The target was a C2H2-type domain-containing protein from Thermoprotei, and the sequence used may be just one domain of it. The binder was a 117-residue nanobody, numbered here sequentially along its chain, as is the target.

Target sequence: MPSASALASKLVPYVARIAAGIRVDRKKIEEIAGPSMARIALEVIDRVVPWIVTTRNGLLRCGLCGKGPFTKRGLYLHLIRVHQADIRYMIEDELERLIKVMHTYGAWKI

Starting nanobody: QVQLVESGGGLVQAGGSLRLSCAASGITSDILWMAWYRQDPGKQRALVARIFRRGHTRYDDSVKGRFTISRDNAKNTVHLQMNSLKPEDTAVYYCNAKEGISATEYWGQGTQVTVSS

Backbone model:
């Protein structure tokens, strides 16, 4: 089982691609997370994506610094090059929170 | 309703210091981050500093080592300590907060910082 920190690092490119509106293979995300963490990883991605992108008049802007507008690829590269550490932190923090809830309630669905 | 109220702006000579404060009221859910942005005339707001709910910080490169963001969670207050001020730091500074669940952003009214040479 990867640690929350190791898993968060692996998920950064997928979160950034989804936020930029770029297609990703959901099965690849599930393989990275493993069977026990796949559902939680997908939920974390859905939670983090709206934090890191905004759309204004159909144009993409970075949700972390407000820069824009970007193309899809431009936003992806901006998020990776400028905000990788913050995105990893946000994913890891959310993973740890959801994992703690799961352990507290004995595998109750979140 | 969430309200953000900034204070601490003003006129200061180059090399001086200011401390900006922002008090948040009406918050009923977890705030993912609080931040300070600046706006120059005719430009979009740009991030100066951010602090996340567990204390992780991010600074614009132009202010690293001079500015320090801090958060008083008990009072839902964020501060920006601005040291070694330069005329280029002159701008309107805005407080910003982001709710985690709704992803809603809130903004203050802005406070003017003017640094004279």
């Amino acid at each position: 089982m990867p640690s929350a920190s190791a898993l968060a690092s692996k998920l950064v490119p997928y979160v950034a691609r989804i936020a930029a509106g770029i297609r990703v293979d959901r099965k690849k995300i599930e393989e990275i997370a493993g069977p026990s963490m796949a559902r939680i990883a997908l939920e974390v991605i859905d939670r983090v994506v709206p934090w890191i992108v905004t759309t204004r008049n159909g144009l993409l802007r970075c949700g972390l610094c407000g820069k824009g507008p970007f193309t899809k690829r431009g936003l992806y590269l901006h998020l990776i090059r400028v905000h990788q550490a913050d995105i990893r932190y946000m994913i890891e923090d959310e993973l740890e929170r959801l994992i703690k809830v799961m352990h507290t309630y004995g595998a109750w669905k979140i | 309703q969430v309200q953000l109220v900034e204070s601490g702006g003003g006129l200061v000579q180059a090399g001086g210091s200011l401390r900006l404060s922002c008090a948040a009221s009406g918050i009923t859910s977890d705030i993912l981050w609080m931040a300070w942005y600046r706006q120059d005339p005719g430009k979009q707001r740009a991030l100066v500093a951010r602090i996340f709910r567990r204390g992780h910080t991010r600074y614009d490169d132009s202010v690293k080592g001079r500015f320090t963001i801090s958060r008083d969670n008990a009072k839902n207050t964020v501060h920006l300590q601005m040291n070694s001020l330069k005329p280029e730091d002159t701008a309107v500074y805005y407080c910003n907060a982001k709710e985690g669940i709704s992803a809603t952003e809130y903004w203050g009214q802005g406070t003017q910082v003017t640094v004279s040479s």

The site on the target included a helical patch at P50 and W51, a loop around L64 and C65 with strand residue R61 nearby, and a helical face where Y89 and M90 lay among the acidic D86, D93, E94 and E96. All structures and changes in binding described here were predicted, and none was measured. Every substitution was made in the nanobody, and each design was compared with the working design, the best up to that point.

## Design 1: H56I, K98W, G100W

In CDR2, H56 hydrogen-bonded to target D86 and lay against Y89. In CDR3, K98 rested on target W51, and G100 hydrogen-bonded to it through the backbone. With all three replaced, predicted affinity was far lower, and no reliable binding arrangement emerged. Two added tryptophans may have crowded W51, though the substitutions could not be judged separately.

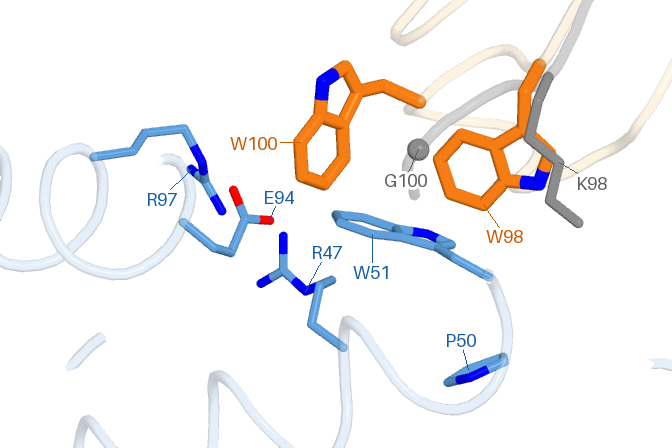
G100W and K98W near target P50 and W51, overlaid on the earlier pose, with old side chains gray, new ones orange and target residues blue. In every panel, a dashed line is a polar contact in that particular model; the description keeps to bonds found in a majority of the models.

## Design 2: H56R

Arginine alone replaced H56, the neighbor of target D86 and Y89. The prediction was essentially unchanged, and the substitution was not kept. R56 formed a salt bridge with D86 and touched A85 and Y89, while binder R58 lost its packing against D86. The gain and loss may have canceled.

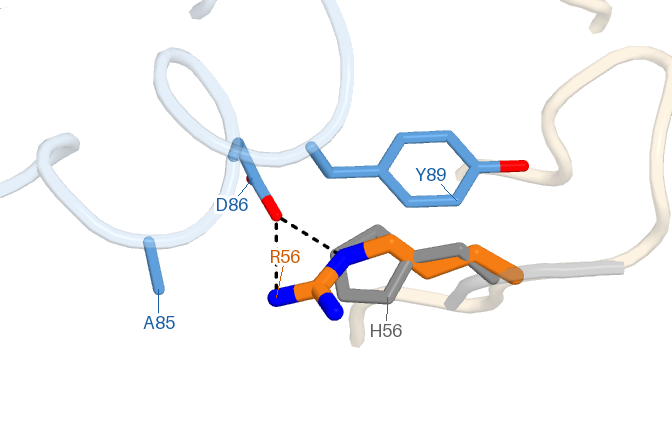
H56R beside target A85, D86 and Y89.

## Design 3: R58F

CDR2 residue R58 lay against target D86 and formed a salt bridge with it. The phenylalanine design came out level and was set aside. F58 touched target V82 and D86, and binder R54 and H56 gained packing against Y89 and D86, respectively. The salt bridge appeared replaceable, perhaps because packing compensated.

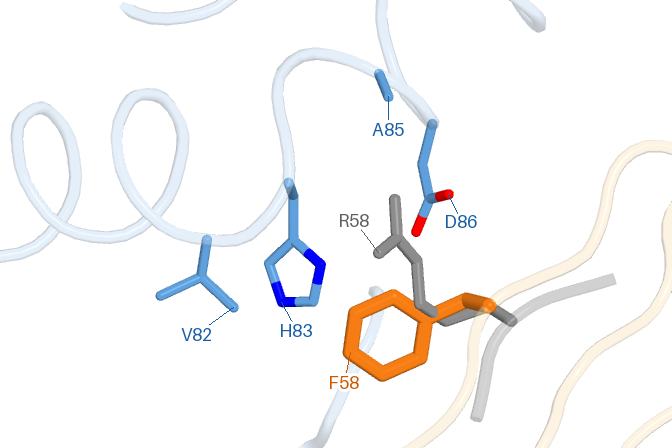
R58F with target V82, H83, A85 and D86.

## Design 4: F52M, R53L, A103V

In CDR2, F52 sat against target D86, Y89 and M90, while R53 formed salt bridges with D93 and E94, close to the like-charged R97. A103 in CDR3 touched target P50. This design was expected to be a much weaker binder, and its placement was uncertain. Losing an aromatic ring and a complementary charge together was a plausible cause, but the valine could also have contributed.

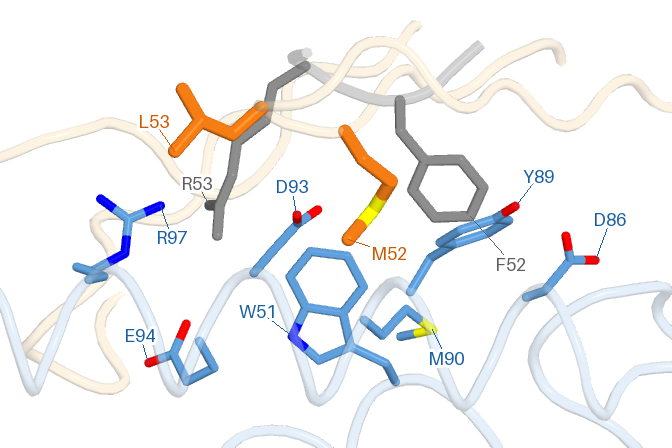
F52M and R53L facing target Y89, M90, D93 and E94.

## Design 5: R50Y, R54H, A103L

CDR2 residue R50 lay against target L64 and hydrogen-bonded to its backbone, R54 paired with D93 and E96, and A103 touched P50. The combination fell far behind in the prediction, with no dependable model of the complex. Removing two arginines probably suited the acidic site poorly, although no single substitution could be blamed.

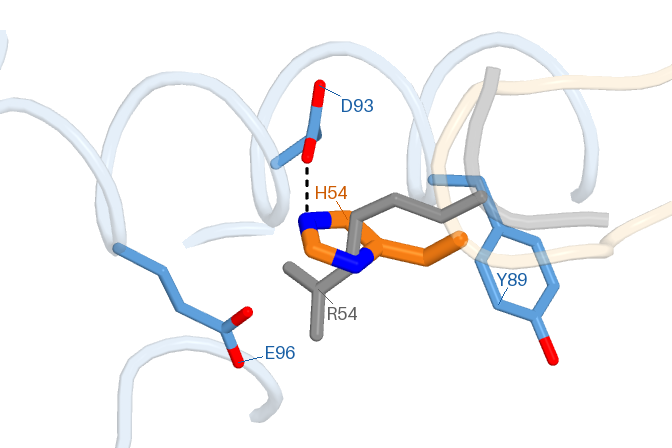
R54H near target Y89, D93 and E96.

## Design 6: G100A

G100 in CDR3 met target W51 through a backbone hydrogen bond. Adding a methyl group raised predicted affinity, and this became the working design. A100 kept the same bond, so the contacts did not explain the gain. Alanine allows fewer backbone conformations than glycine and may have steadied the loop while taking up little room.

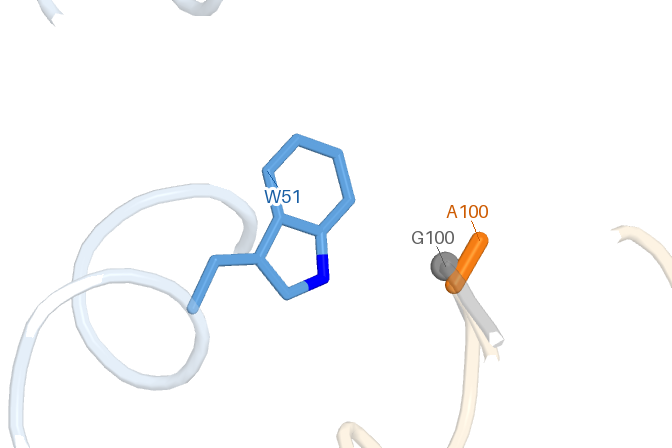
G100A next to target W51.

## Design 7: H56R

With A100 in place, arginine again replaced H56, which still contacted target D86 and Y89. Predicted affinity stayed about the same, so histidine was retained. R56 made a salt bridge with D86 and touched A85 and Y89, while binder K98 lost a hydrogen bond to the W51 backbone. Either residue seemed an adequate partner for D86.

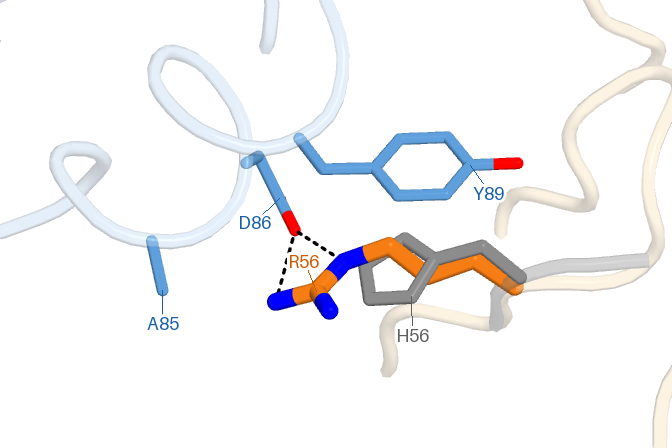
H56R in the A100 background, with target A85, D86 and Y89.

## Design 8: W33N

W33 in CDR1 rested against target L64. Asparagine there was expected to make a far weaker binder, and the nanobody could not be placed with confidence. A small polar side chain probably could not cover the leucine as an aromatic ring did.

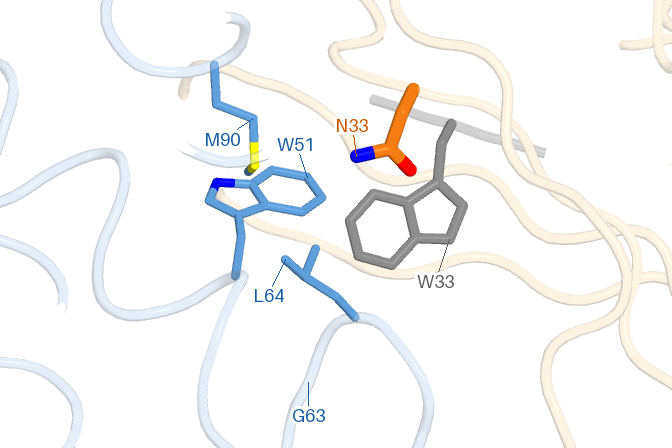
W33N among target W51, G63, L64 and M90.

## Design 9: F52I

In the working design, F52 lay against target Y89 and M90. Predicted affinity dropped sharply with isoleucine, and the model gave no trustworthy pose. Hydrophobicity alone seemed insufficient, since a shorter, beta-branched side chain lacks the reach and flat face of phenylalanine.

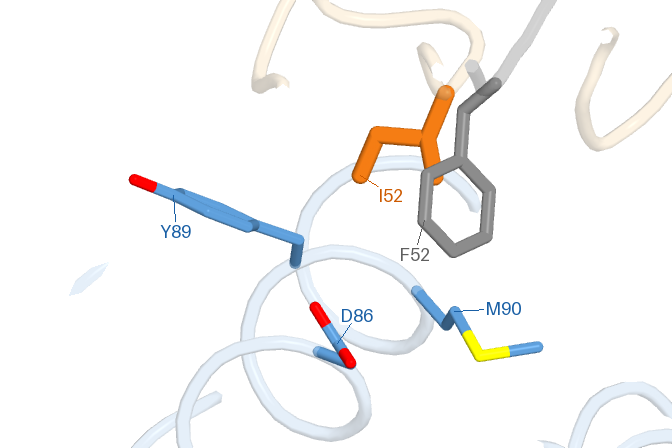
F52I opposite target D86, Y89 and M90.

## Design 10: L32F

CDR1 residue L32 touched target W51. The phenylalanine design came out far behind in the prediction. F32 nevertheless contacted both W51 and M90, and binder W33 also reached M90. These added contacts did not account for the loss, though the larger ring may have strained the fit between the two target residues.

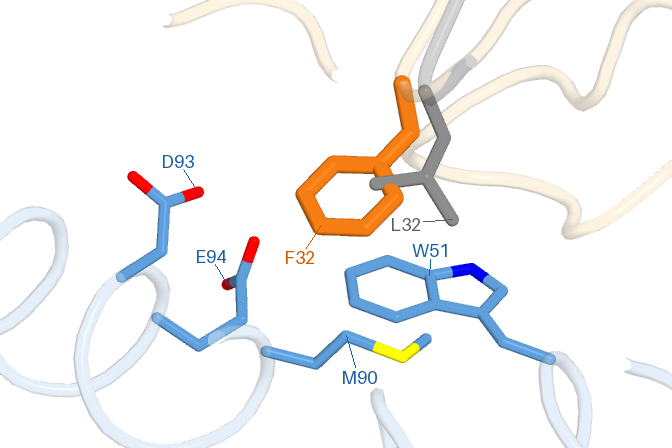
L32F with target W51, M90, D93 and E94.

## Design 11: W33F, R54Y, A103L

W33 covered target L64 and A103 touched P50. R54 formed salt bridges with D93 and E96, near the target's like-charged K100. Replacing all three gave a much lower predicted affinity, and the nanobody moved on the target. F33 now met Y89, Y54 lay against L64, C65, H83 and D86, and L103 only grazed A85 and Y89. Binder Y37 lost its hydrogen bond to the L64 backbone. Loss of the charge at 54 or added bulk at 103 might have displaced the binder, but neither was tested alone.

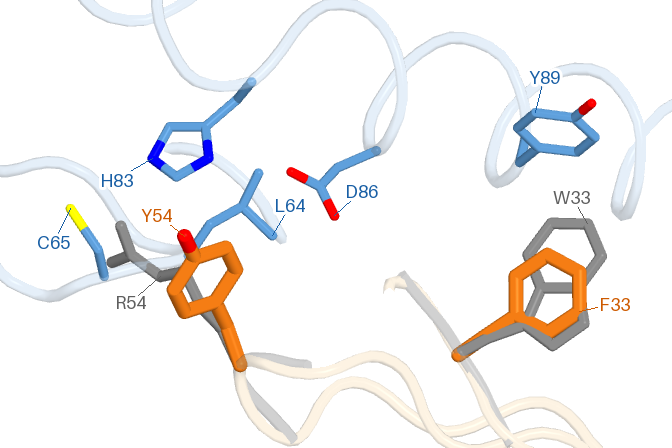
R54Y and W33F, with the two binders superimposed, near target L64, C65, H83, D86 and Y89.

## Design 12: R50Y, R53Q, R58N

These CDR2 arginines met different parts of the target: R50 the L64 loop, R53 the acidic D93 and E94, and R58 D86. Without them, the design was expected to bind far more weakly. The nanobody shifted, leaving Y50 and N58 hydrogen-bonded to D86 and Q53 only brushing R97. Hydrogen bonds to the L64 and W51 backbones disappeared, as did the contact with P50. Neutral polar groups apparently could not replace this set of positive charges.

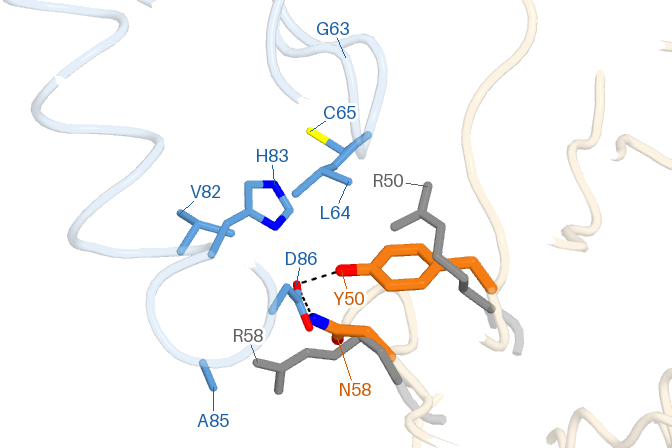
R50Y and R58N near target L64, C65 and D86.

## Design 13: F52L

Leucine replaced F52, the ring lying against target Y89 and M90. Predicted affinity was lower, though the loss was smaller than with isoleucine. L52 kept M90 but lost Y89. New contacts from binder W33 to M90, R50 to D86 and R58 to H83 did not make up the difference, which suggested that an aromatic ring spanning both residues mattered.

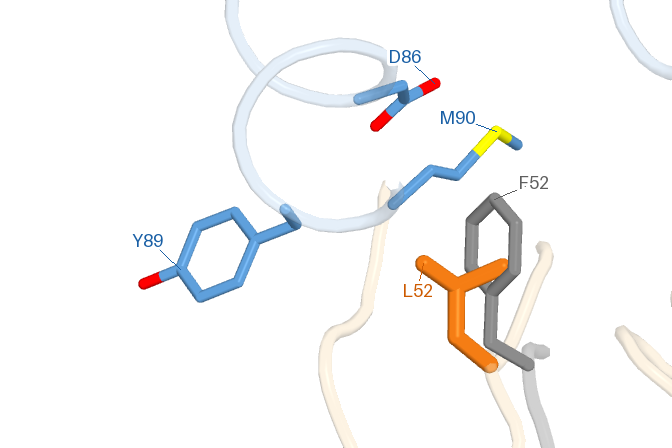
F52L beside target D86, Y89 and M90.

## Design 14: W33F, R54K, H56R

W33 rested on target L64, R54 paired with D93 and E96 near target K100, and H56 contacted D86 and Y89. The design came out ahead in the prediction, and all three substitutions entered the working design.

F33 made only light contact with G63 and L64, K54 lay against D93 in a salt bridge, and R56 paired with D86 while touching Y89. Binder R50 gained a salt bridge to D86 and K98 a hydrogen bond to the G63 backbone, while Y37 lost its bond to L64. The set preserved an aromatic ring and may have fitted the acidic face better. H56R had been neutral alone, but the gain could not be assigned to any one substitution.

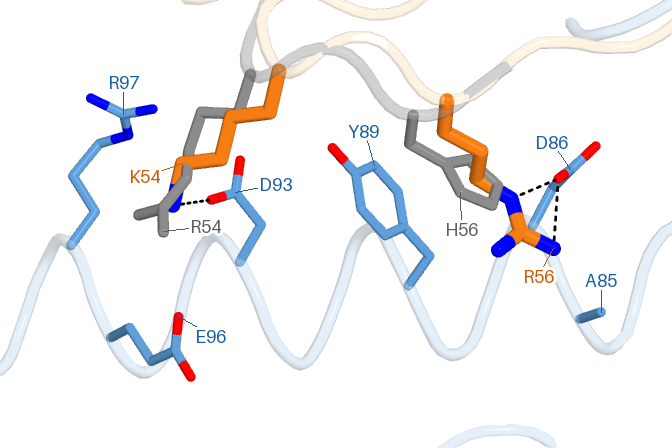
R54K and H56R facing target D86, Y89, D93 and E96.

## Design 15: E99Y

E99 in CDR3 had only marginal contact with target W51. Tyrosine lowered predicted affinity greatly and left the binding arrangement unresolved. So faint a contact did not explain the loss, and the glutamate may instead have supported the shape of the loop.

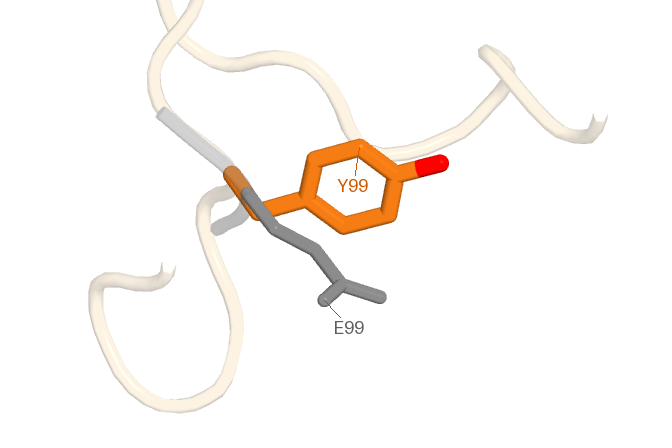
E99Y, with no target residue close enough to be drawn.

## Design 16: L32V

Valine replaced L32 in CDR1, next to target W51. The result was expected to be a stronger binder and became the working design. V32 still touched W51, binder F33 settled against L64 and M90, and R53 gained packing against R97. Hydrogen bonds from binder R58 and K98 to the target backbone were lost. Taken with L32F, this suggested that a smaller residue at 32 let its neighbors seat more closely.

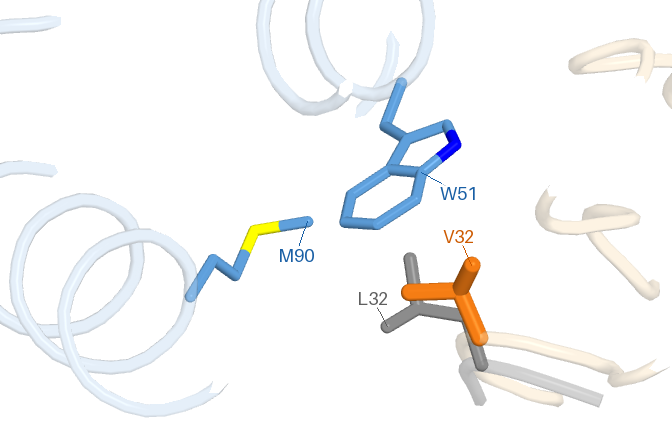
L32V near target W51 and M90.

## Design 17: F33I, F52T, E105M

F33 lay against target L64 and M90, F52 against D86, Y89 and M90, and E105 in CDR3 just skimmed T54. This design trailed far behind in the prediction and had no well-defined pose. Removing both rings around M90 was a likely cause, consistent with the earlier single substitutions at 33 and 52, though E105M could have contributed.

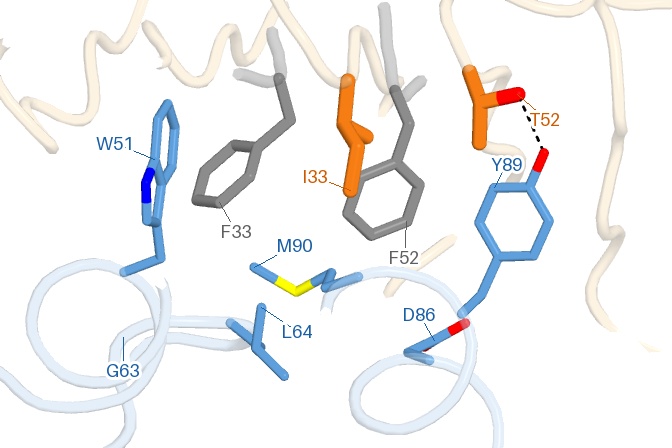
F33I and F52T around target L64, Y89 and M90.

## Design 18: K54R

K54 lay against target D93 and formed a salt bridge with it. Restoring arginine made no clear difference to predicted affinity, so lysine stayed. R54 kept those contacts and added a salt bridge to E96. A positive residue paired with D93 seemed sufficient, and the choice of lysine was unlikely to explain the gain in design 14.

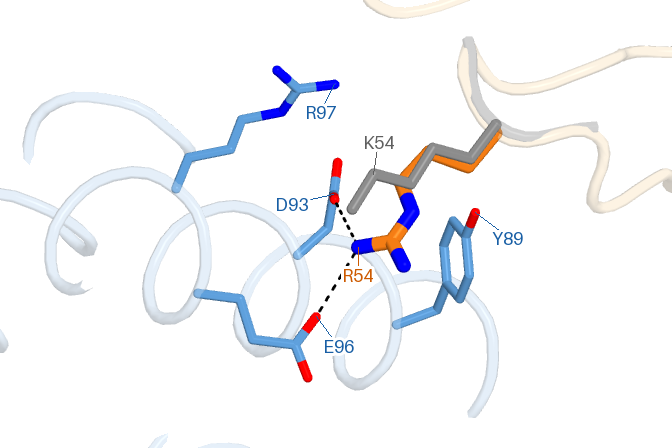
K54R with target Y89, D93, E96 and R97.

## Design 19: A100L

A100 now touched target W51 as well as hydrogen-bonding to it through the backbone. With leucine, predicted affinity was lower, and alanine was kept. L100 preserved both interactions, but binder R53 lost its salt bridge to E94 and its packing against R97. The extra bulk may have nudged the binder away from that helical face.

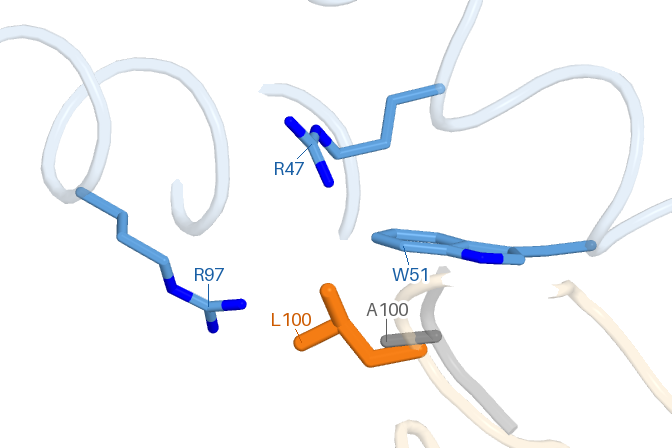
A100L beside target R47, W51 and R97.

## The best design and what the target favors

Design 16 was the best overall, carrying L32V, W33F, R54K, H56R and G100A. Its predicted affinity was far higher than that of the starting nanobody, and its interface was modelled with confidence.

Final sequence: QVQLVESGGGLVQAGGSLRLSCAASGITSDIVFMAWYRQDPGKQRALVARIFRKGRTRYDDSVKGRFTISRDNAKNTVHLQMNSLKPEDTAVYYCNAKEAISATEYWGQGTQVTVSS

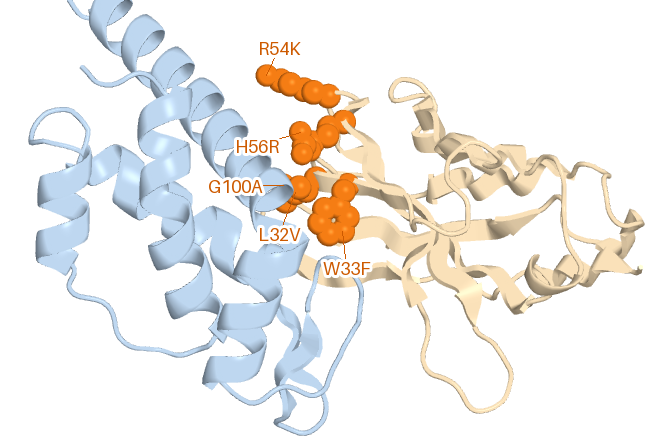
The final complex, with the target pale blue, the binder pale orange and the side chains that differ from the start as orange spheres.

The predictions favored aromatic residues at binder positions 33 and 52. Phenylalanine at 52 spanned target Y89 and M90, and neither leucine nor isoleucine could replace it. Position 33 accepted tryptophan or phenylalanine against L64, but not asparagine. Around target W51, small hydrophobic side chains did best: valine at 32 and alanine at 100.

Along the acidic face, the predictions favored a positively charged CDR2, with R53 toward D93 and E94, lysine or arginine at 54 toward D93, and arginine or histidine at 56 toward D86. Position 58 tolerated phenylalanine. R50 held the target's L64 loop, although its importance, like that of R53, was tested only in combinations. The same limit applied to K98 against W51 and A103 against P50. Framework residues Y37 and L47 met C65 and Q44 met R61, but these were never varied.

The changes to avoid, by these predictions, were added bulk at 32 or 100, loss of either aromatic ring, tyrosine at 99, and removal of several CDR2 arginines at once. Additional contacts often brought no predicted gain, and close fit appeared to matter more.